Q: What surface of the target does this antibody cover?

A: It is modelled against a helical face of a bacterial iron-only hydrogenase system regulator, where charged and nonpolar side chains lie close together. Every structure and outcome here comes from prediction, with no measurement of binding behind it.

Q: Here is the target: MRKRIIFGVQVTNRIKNALEIQEILTEFGCNIKTRLGLHEVTETVCSTLGILILEMYGDIKQIKDMETRLKAVQGIVVKKMVFEE

And here is the starting Fv, numbered sequentially along each chain: VH: EVQLQESGPSLVKPSQTLSLTCSVTGDSLTVAPSSWIRKFPGNKLEYMGYIPSDGKQVYHPSLKSRISITRDTSKNQYYLQLNSVTTEDTATYYCARRSGGYWGQGTSVTVSS VL: DIVLTQSPATLSVTPGDSVSLSCRASQSVELFLHWYQQKSHESPRLLIKYAFFLMSGIPSRFSGSGSGTDFTLSINSVETEDFGMYFCQQSGTRHRTFGGGTKLEIK

Folding the sequences together gives this model.
Amino acid sequence: MRKRIIFGVQVTNRIKNALEIQEILTEFGCNIKTRLGLHEVTETVCSTLGILILEMYGDIKQIKDMETRLKAVQGIVVKKMVFEE
Amino acid sequence: EVQLQESGPSLVKPSQTLSLTCSVTGDSLTVAPSSWIRKFPGNKLEYMGYIPSDGKQVYHPSLKSRISITRDTSKNQYYLQLNSVTTEDTATYYCARRSGGYWGQGTSVTVSS
Amino acid sequence: DIVLTQSPATLSVTPGDSVSLSCRASQSVELFLHWYQQKSHESPRLLIKYAFFLMSGIPSRFSGSGSGTDFTLSINSVETEDFGMYFCQQSGTRHRTFGGGTKLEIK
């Protein structure tokens, strides 16, 4: 039986947080099947991250470790959706 | 508090394999990359490679044919294996984690007949 | 493979002087450039992450600037404890690399 795990990551406007998130995405690159960015549409939206949607892949322990790393970044919100098949 | 400690031989003969252990306390191995870095005589640093959280190792291209970085999460240890060493592998070897936020004290390894 | 070129190789200064150390990347690493200090008989210490974010516990006389290919570490009013080696390191690609280092020594 497989679990399908999706993370929702809400990112604030802090550049340091964006760099930390990008570093985490690189470190866990093999655990990410699909990456989708959702942006707020304003006159300056390109400078502000909104929500990052990640479809996870691979070992459940590695996915849990990624969740832990993401939640440790101050100023972001991480939500998880789990679908059991 | 996170602590890293290197251990292994201080002398290795040419053509043999160098094996080092990094013992980690206060941190889980898989929440951050685990790296090996060495400092040559002459104060040059080389980023030898790392095992990231997803387990897909990245090695310096010049070492790729002879380096192996592995881990044992049950012992909270990670390892360096460097095959077919020469005198040019003489260096101080460091383990490092969390993008260089934590370092071991280093272990001096001499490769000599 | 990204080459980081640090200059000068050696800087001889008197305590109280202000200095700038250069690191140039062979291709853009954006802001993924970090600075380390290594004193004699010590392990490296991370000073600055992401070009300009000062690590906790590092004196405010240290600062970093730059992006892309050209980066600078500045020390305002060098103190005797600051002498040693300084390295830049990039993480803009999966193959992380160090610069050749700059030695900061007493004049």

What happens with VH Thr30 to Leu, VH Ser99 to Met and VL Phe53 to Ile together?

A: By the model, this variant is less likely to bind. The mutations lie in CDR-H1, CDR-H3 and CDR-L2. Neither it nor the starting design settles into a reliable pose, so contacts cannot explain the drop. The start remains the baseline, the best design so far.

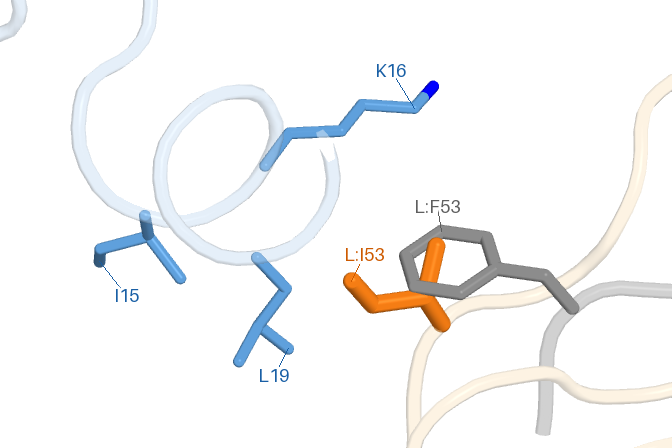
VL Phe53 to Ile near target Ile15, Lys16 and Leu19, with the old side chain gray, the new one orange and target residues blue. Each close-up shows one of several predicted models, with close polar atoms joined by dashes; the text follows the consensus of the predictions, so the two can differ.

Q: What about VH Pro33 to Ala, VL Tyr50 to Phe and VL Arg96 to Tyr?

A: Binding is predicted to be less likely. The variant removes a rigid ring from CDR-H1, a hydroxyl from CDR-L2 and a positive charge from CDR-L3. With its placement uncertain, no single loss can be blamed.

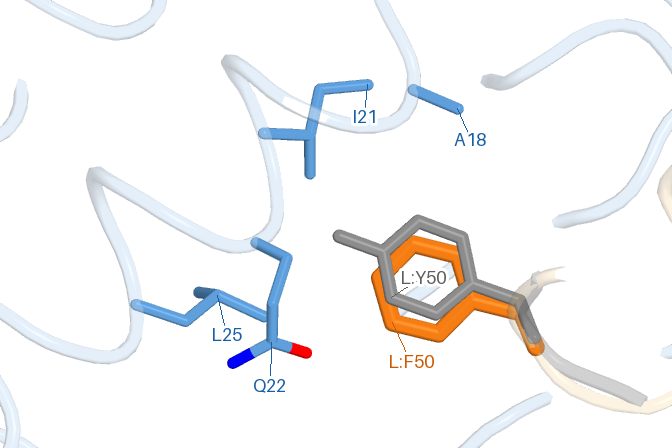
VL Tyr50 to Phe near target Ala18, Ile21, Gln22 and Leu25, with the old binder laid onto the new pose.

Q: And VL Tyr50 to His alone?

A: The model finds it about as likely to bind. Histidine offers a smaller polar ring, but the pose stays unresolved and the mutation is not kept.

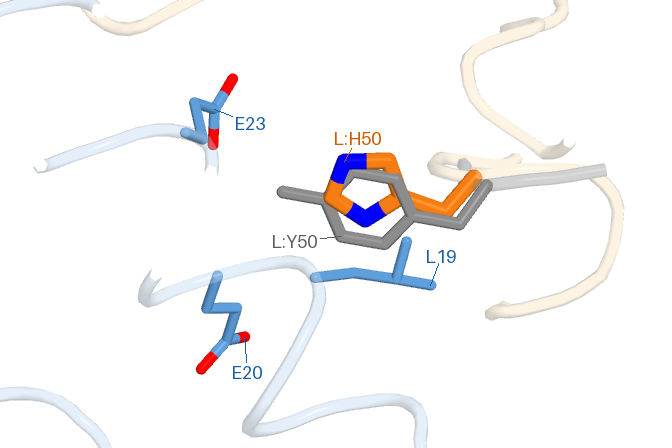
VL Tyr50 to His near target Leu19, Glu20 and Glu23.

Q: How do VH Thr30 to Ile, VH Ser53 to Asp and VL Phe53 to Asp fare?

A: They leave the Fv less likely to bind, by the model. Two new negative charges, in CDR-H2 and CDR-L2, might suit this acid-rich face poorly, but there are no dependable contacts to confirm that.

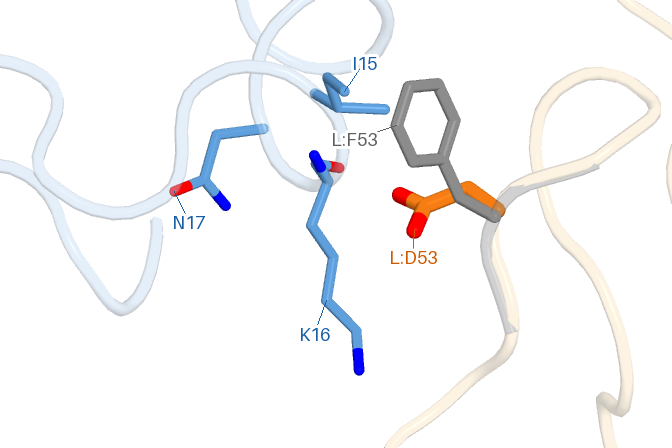
VL Phe53 to Asp near target Ile15, Lys16 and Asn17, with the old binder laid onto the new pose.

Q: What does VH Asp54 to Asn do?

A: The predicted chance of binding falls. This removes a negative charge from CDR-H2 with little change in shape, so shedding acid is no general remedy. The pose remains too uncertain to say more.

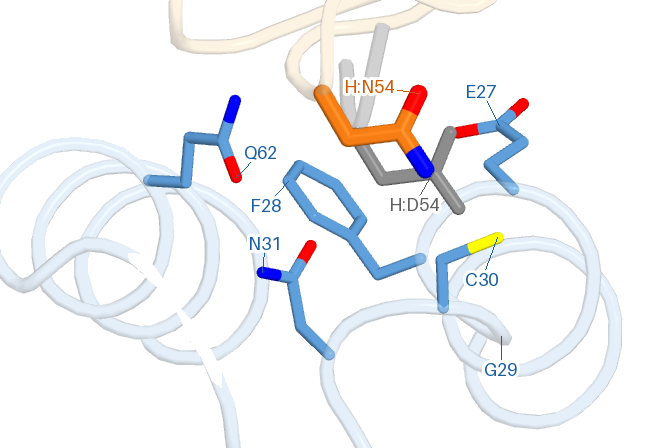
VH Asp54 to Asn near target Glu27, Phe28, Asn31 and Gln62.

Q: And VH Ser53 to Glu, VH Arg98 to Lys and VL Tyr50 to Leu?

A: That combination is less likely to bind in the model. CDR-H2 gains an acid, CDR-H3 keeps its charge and CDR-L2 loses an aromatic ring. No trustworthy interface emerges to separate their effects.

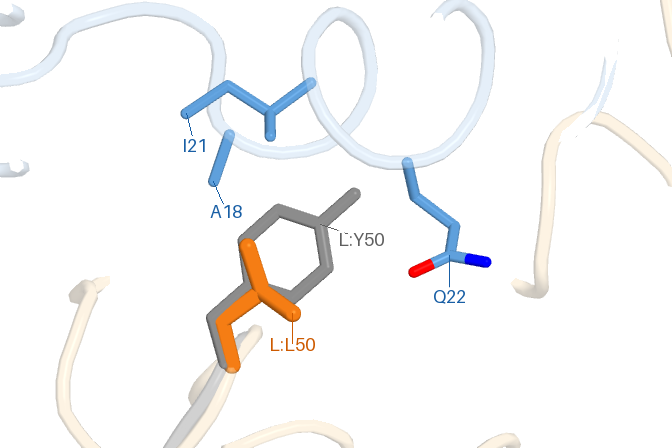
VL Tyr50 to Leu near target Ala18, Ile21 and Gln22, with the old binder laid onto the new pose.

Q: What about VL Lys49 to Asn?

A: The model makes binding less likely. This framework position just before CDR-L2 loses length and charge, but no settled pose shows why that matters. The baseline is still the starting design.

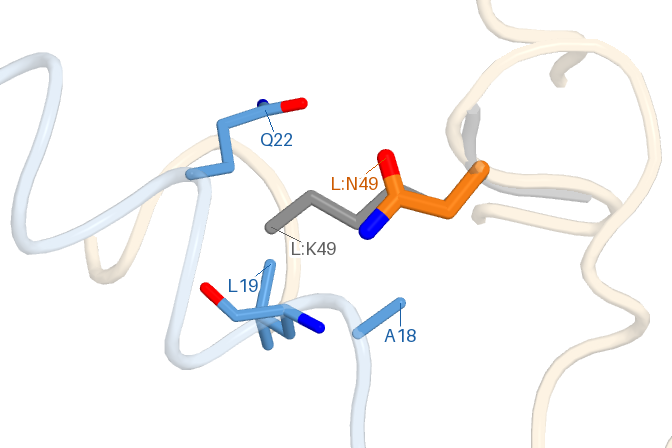
VL Lys49 to Asn near target Ala18, Leu19 and Gln22, with the old binder laid onto the new pose.

Q: What happens with VH Gly55 to Thr?

A: This variant is far more likely to bind, by the model, and becomes the baseline. A well-defined pose appears, in which the CDR-H2 threonine hydrogen-bonds to target Asp59 and Gln62, and its backbone also bonds to Gln62. Glycine has no side chain and is very flexible, so threonine plausibly helps both by supplying a hydroxyl and by steadying the loop.

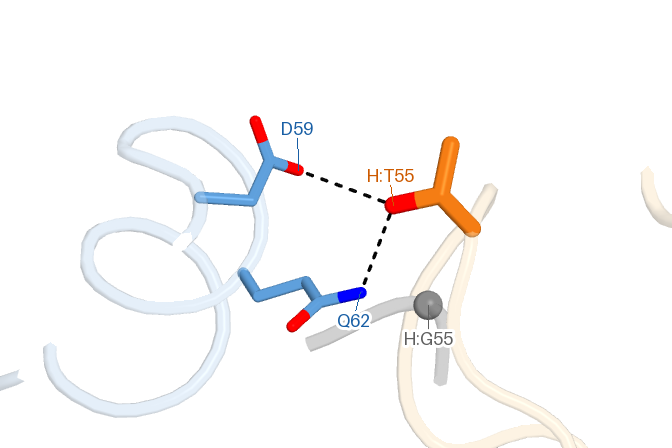
VH Gly55 to Thr beside target Asp59 and Gln62, with the old binder laid onto the new pose.

Q: On that baseline, what about VH Ser53 to Tyr, VL Phe32 to Tyr and VL Gly92 to Asp?

A: Binding becomes far less likely in the prediction, and the defined pose is lost. In the baseline, VH Ser53 fits against target Gln62 and Asp65, hydrogen-bonding to the latter. VL Phe32 in CDR-L1 rests on target Leu19, Gln22 and Glu23, while VL Gly92 in CDR-L3 grazes target Thr26. All three replacements are larger, so crowding is plausible, though the responsible mutation is unknown.

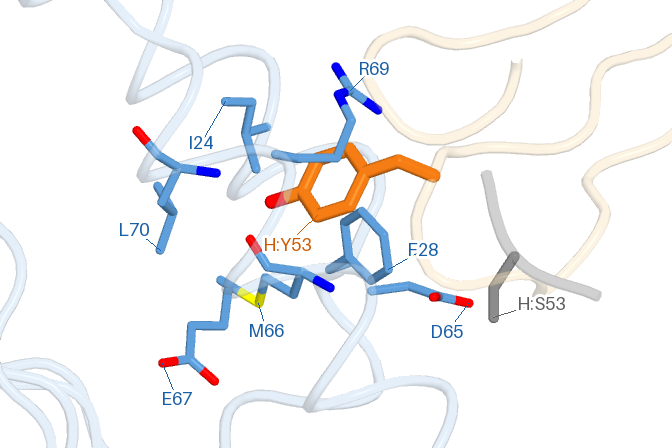
VH Ser53 to Tyr near target Phe28, Asp65 and Arg69, with the variant laid onto the earlier design's pose.

Q: And VH Val58 to Phe?

A: The modelled likelihood of binding hardly moves, so it is not kept. Valine at this CDR-H2 position has no lasting contact, whereas phenylalanine reaches target Glu27, as VH Pro52 now does too. However, VH Ser53 loses its hydrogen bond to target Asp65, and the gains and loss may cancel.

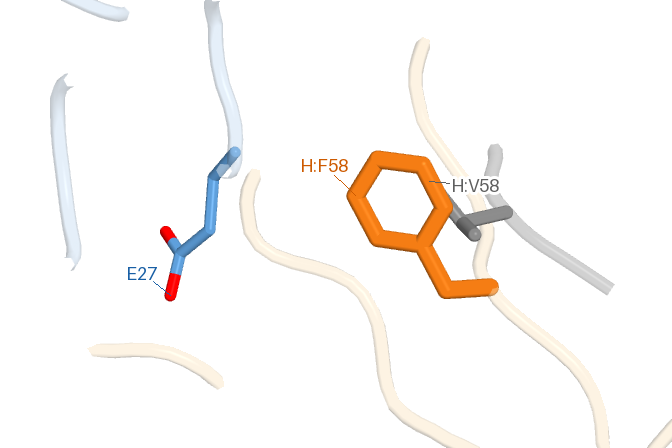
VH Val58 to Phe beside target Glu27.

Q: What does VL Leu31 to Gln do?

A: It is about as likely to bind, by the model, and the baseline stands. Both side chains lie against target Leu19, suggesting that this CDR-L1 contact need not be strictly hydrophobic.

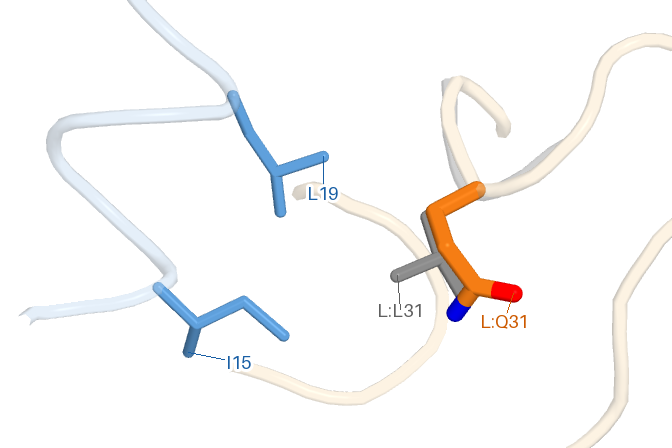
VL Leu31 to Gln near target Ile15 and Leu19.

Q: What about VH Val31 to Gly, VH Pro52 to Ile and VH Val58 to Phe together?

A: The model rates this variant more likely to bind, and all three are carried forward. VH Pro52 touches only target Phe28, while isoleucine covers both Phe28 and Glu27, and VH Phe58 also leans on Glu27. In CDR-H1, valine's packing on target Ala72 gives way to glancing contacts with Thr68, Arg69 and Ala72. VH Asp54 loses contact with target Lys61, and VH Lys56 its hydrogen bond to target Asn31.

Broader nonpolar cover of target Phe28 and the carbon stem of Glu27 may explain the gain. The phenylalanine does little alone, but that does not establish which mutation deserves credit.

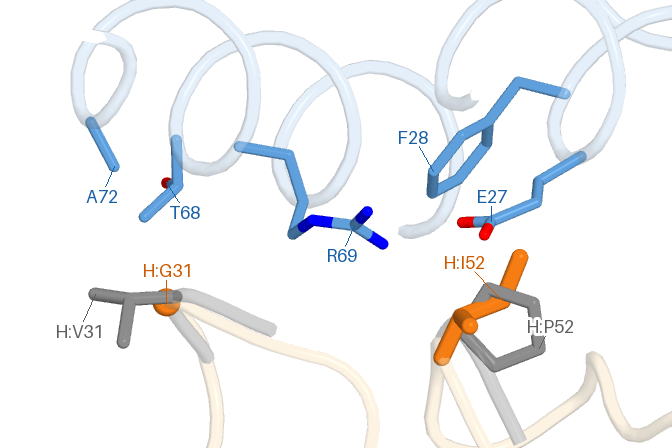
VH Pro52 to Ile and VH Val31 to Gly, with target Glu27, Phe28, Thr68, Arg69 and Ala72.

Q: How does VH Lys56 to Ile fare?

A: Binding is predicted to be more likely, making this the new baseline. Both residues sit in CDR-H2 against target Phe28 and Gln62. Isoleucine probably suits the aromatic neighbor better, offering a compact hydrophobic surface with no charge to bury. The gain comes despite VH Thr55 losing its backbone hydrogen bond to target Gln62.

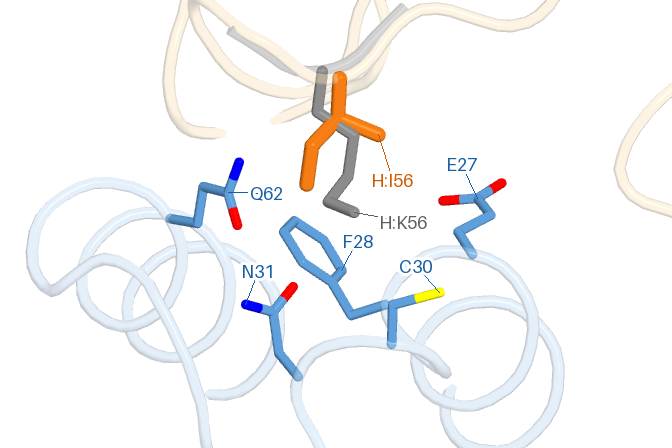
VH Lys56 to Ile among target Glu27, Phe28, Cys30, Asn31 and Gln62.

Q: And VH Ile56 to Asp?

A: By the model, it is far less likely to bind, so isoleucine stays. Aspartate gives up target Phe28 and only brushes Asn31 and Gln62. VH Tyr50 and VH Phe58 both come away from target Glu27, and VL Arg94 shifts its hydrogen bond from the backbone of target Thr26 to that of Glu27. A short, charged side chain seems to unsettle the surrounding packing.

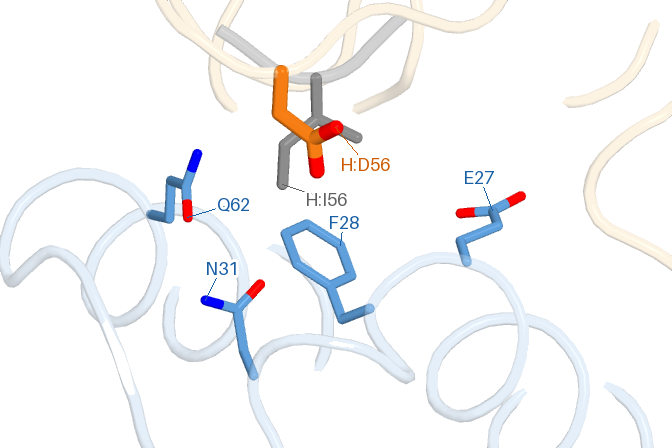
VH Ile56 to Asp near target Glu27, Phe28, Asn31 and Gln62.

Q: What about VL Arg96 to His?

A: The predicted chance of binding is essentially unchanged, and arginine is retained. Its salt bridge from CDR-L3 to target Glu27 disappears, and histidine makes no persistent contact instead. The bridge apparently adds little, perhaps because pairing charges barely repays the cost of stripping away their water.

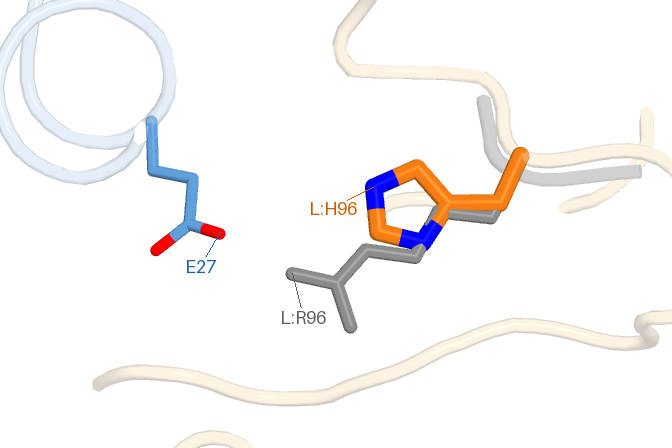
VL Arg96 to His near target Glu27.

Q: What happens with VH Ile56 to Trp?

A: The variant is far less likely to bind in the model and is set aside. Tryptophan keeps the contacts with target Phe28 and Gln62, adds Cys30, and hydrogen-bonds to Asn31 and Gln62. Yet VH Ser53 loses its bond to target Asp65, and VH Phe58 leaves target Glu27. The large ring probably makes its own contacts at the expense of its neighbors' fit.

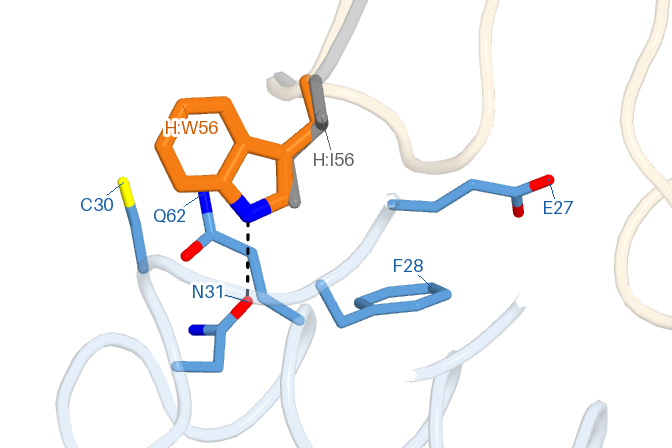
VH Ile56 to Trp among target Glu27, Phe28, Cys30, Asn31 and Gln62.

Q: And VH Gly31 to Val?

A: The model sees binding as about equally likely, so glycine remains. Restoring valine swaps light contact with target Thr68, Arg69 and Ala72 for packing on Ala72. This suggests that the earlier three-mutation gain owes more to CDR-H2, through VH Ile52 alone or together with VH Phe58.

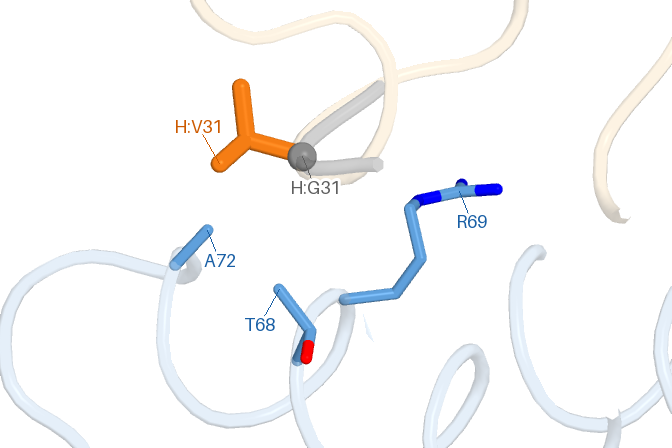
VH Gly31 to Val near target Thr68, Arg69 and Ala72.

Q: Which design comes out best overall?

A: The one carrying VH Val31 to Gly, Pro52 to Ile, Gly55 to Thr, Lys56 to Ile and Val58 to Phe, with VL unchanged. It has a confidently predicted interface and, by the model, is far more likely to bind than the start.

Its sequence is: VH: EVQLQESGPSLVKPSQTLSLTCSVTGDSLTGAPSSWIRKFPGNKLEYMGYIISDTIQFYHPSLKSRISITRDTSKNQYYLQLNSVTTEDTATYYCARRSGGYWGQGTSVTVSS VL: DIVLTQSPATLSVTPGDSVSLSCRASQSVELFLHWYQQKSHESPRLLIKYAFFLMSGIPSRFSGSGSGTDFTLSINSVETEDFGMYFCQQSGTRHRTFGGGTKLEIK

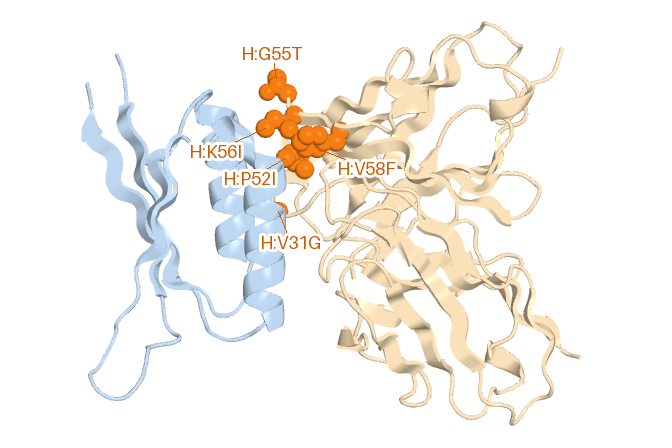
The whole final complex, with the target pale blue, the binder pale orange and side chains that differ from the start as orange spheres.

Q: So what does this target want from a binder?

A: The predictions favor a closely fitting CDR-H2. That means threonine at VH 55, hydrogen-bonding to target Gln62, and medium-sized hydrophobic side chains at VH 56 and probably VH 52, covering target Phe28. VH Tyr50 and Phe58 lie against target Glu27, while VH Ser53 and framework Arg71 engage target Asp65.

On the light chain, the favored design lays VL Phe32, Tyr50 and Phe53 along the target helix from Ile15 to Glu23, with VL Tyr50 and Ser91 hydrogen-bonding to Glu23, though their individual worth is untested in this pose. VH 31, VL 31 and VL 96 tolerate the alternatives tried.

The predictions argue against charge or great bulk at VH 56, and against enlarging VH 53, VL 32 and VL 92 together. They favor a snug fit around target Phe28 and Gln62 over extra contacts that disturb it.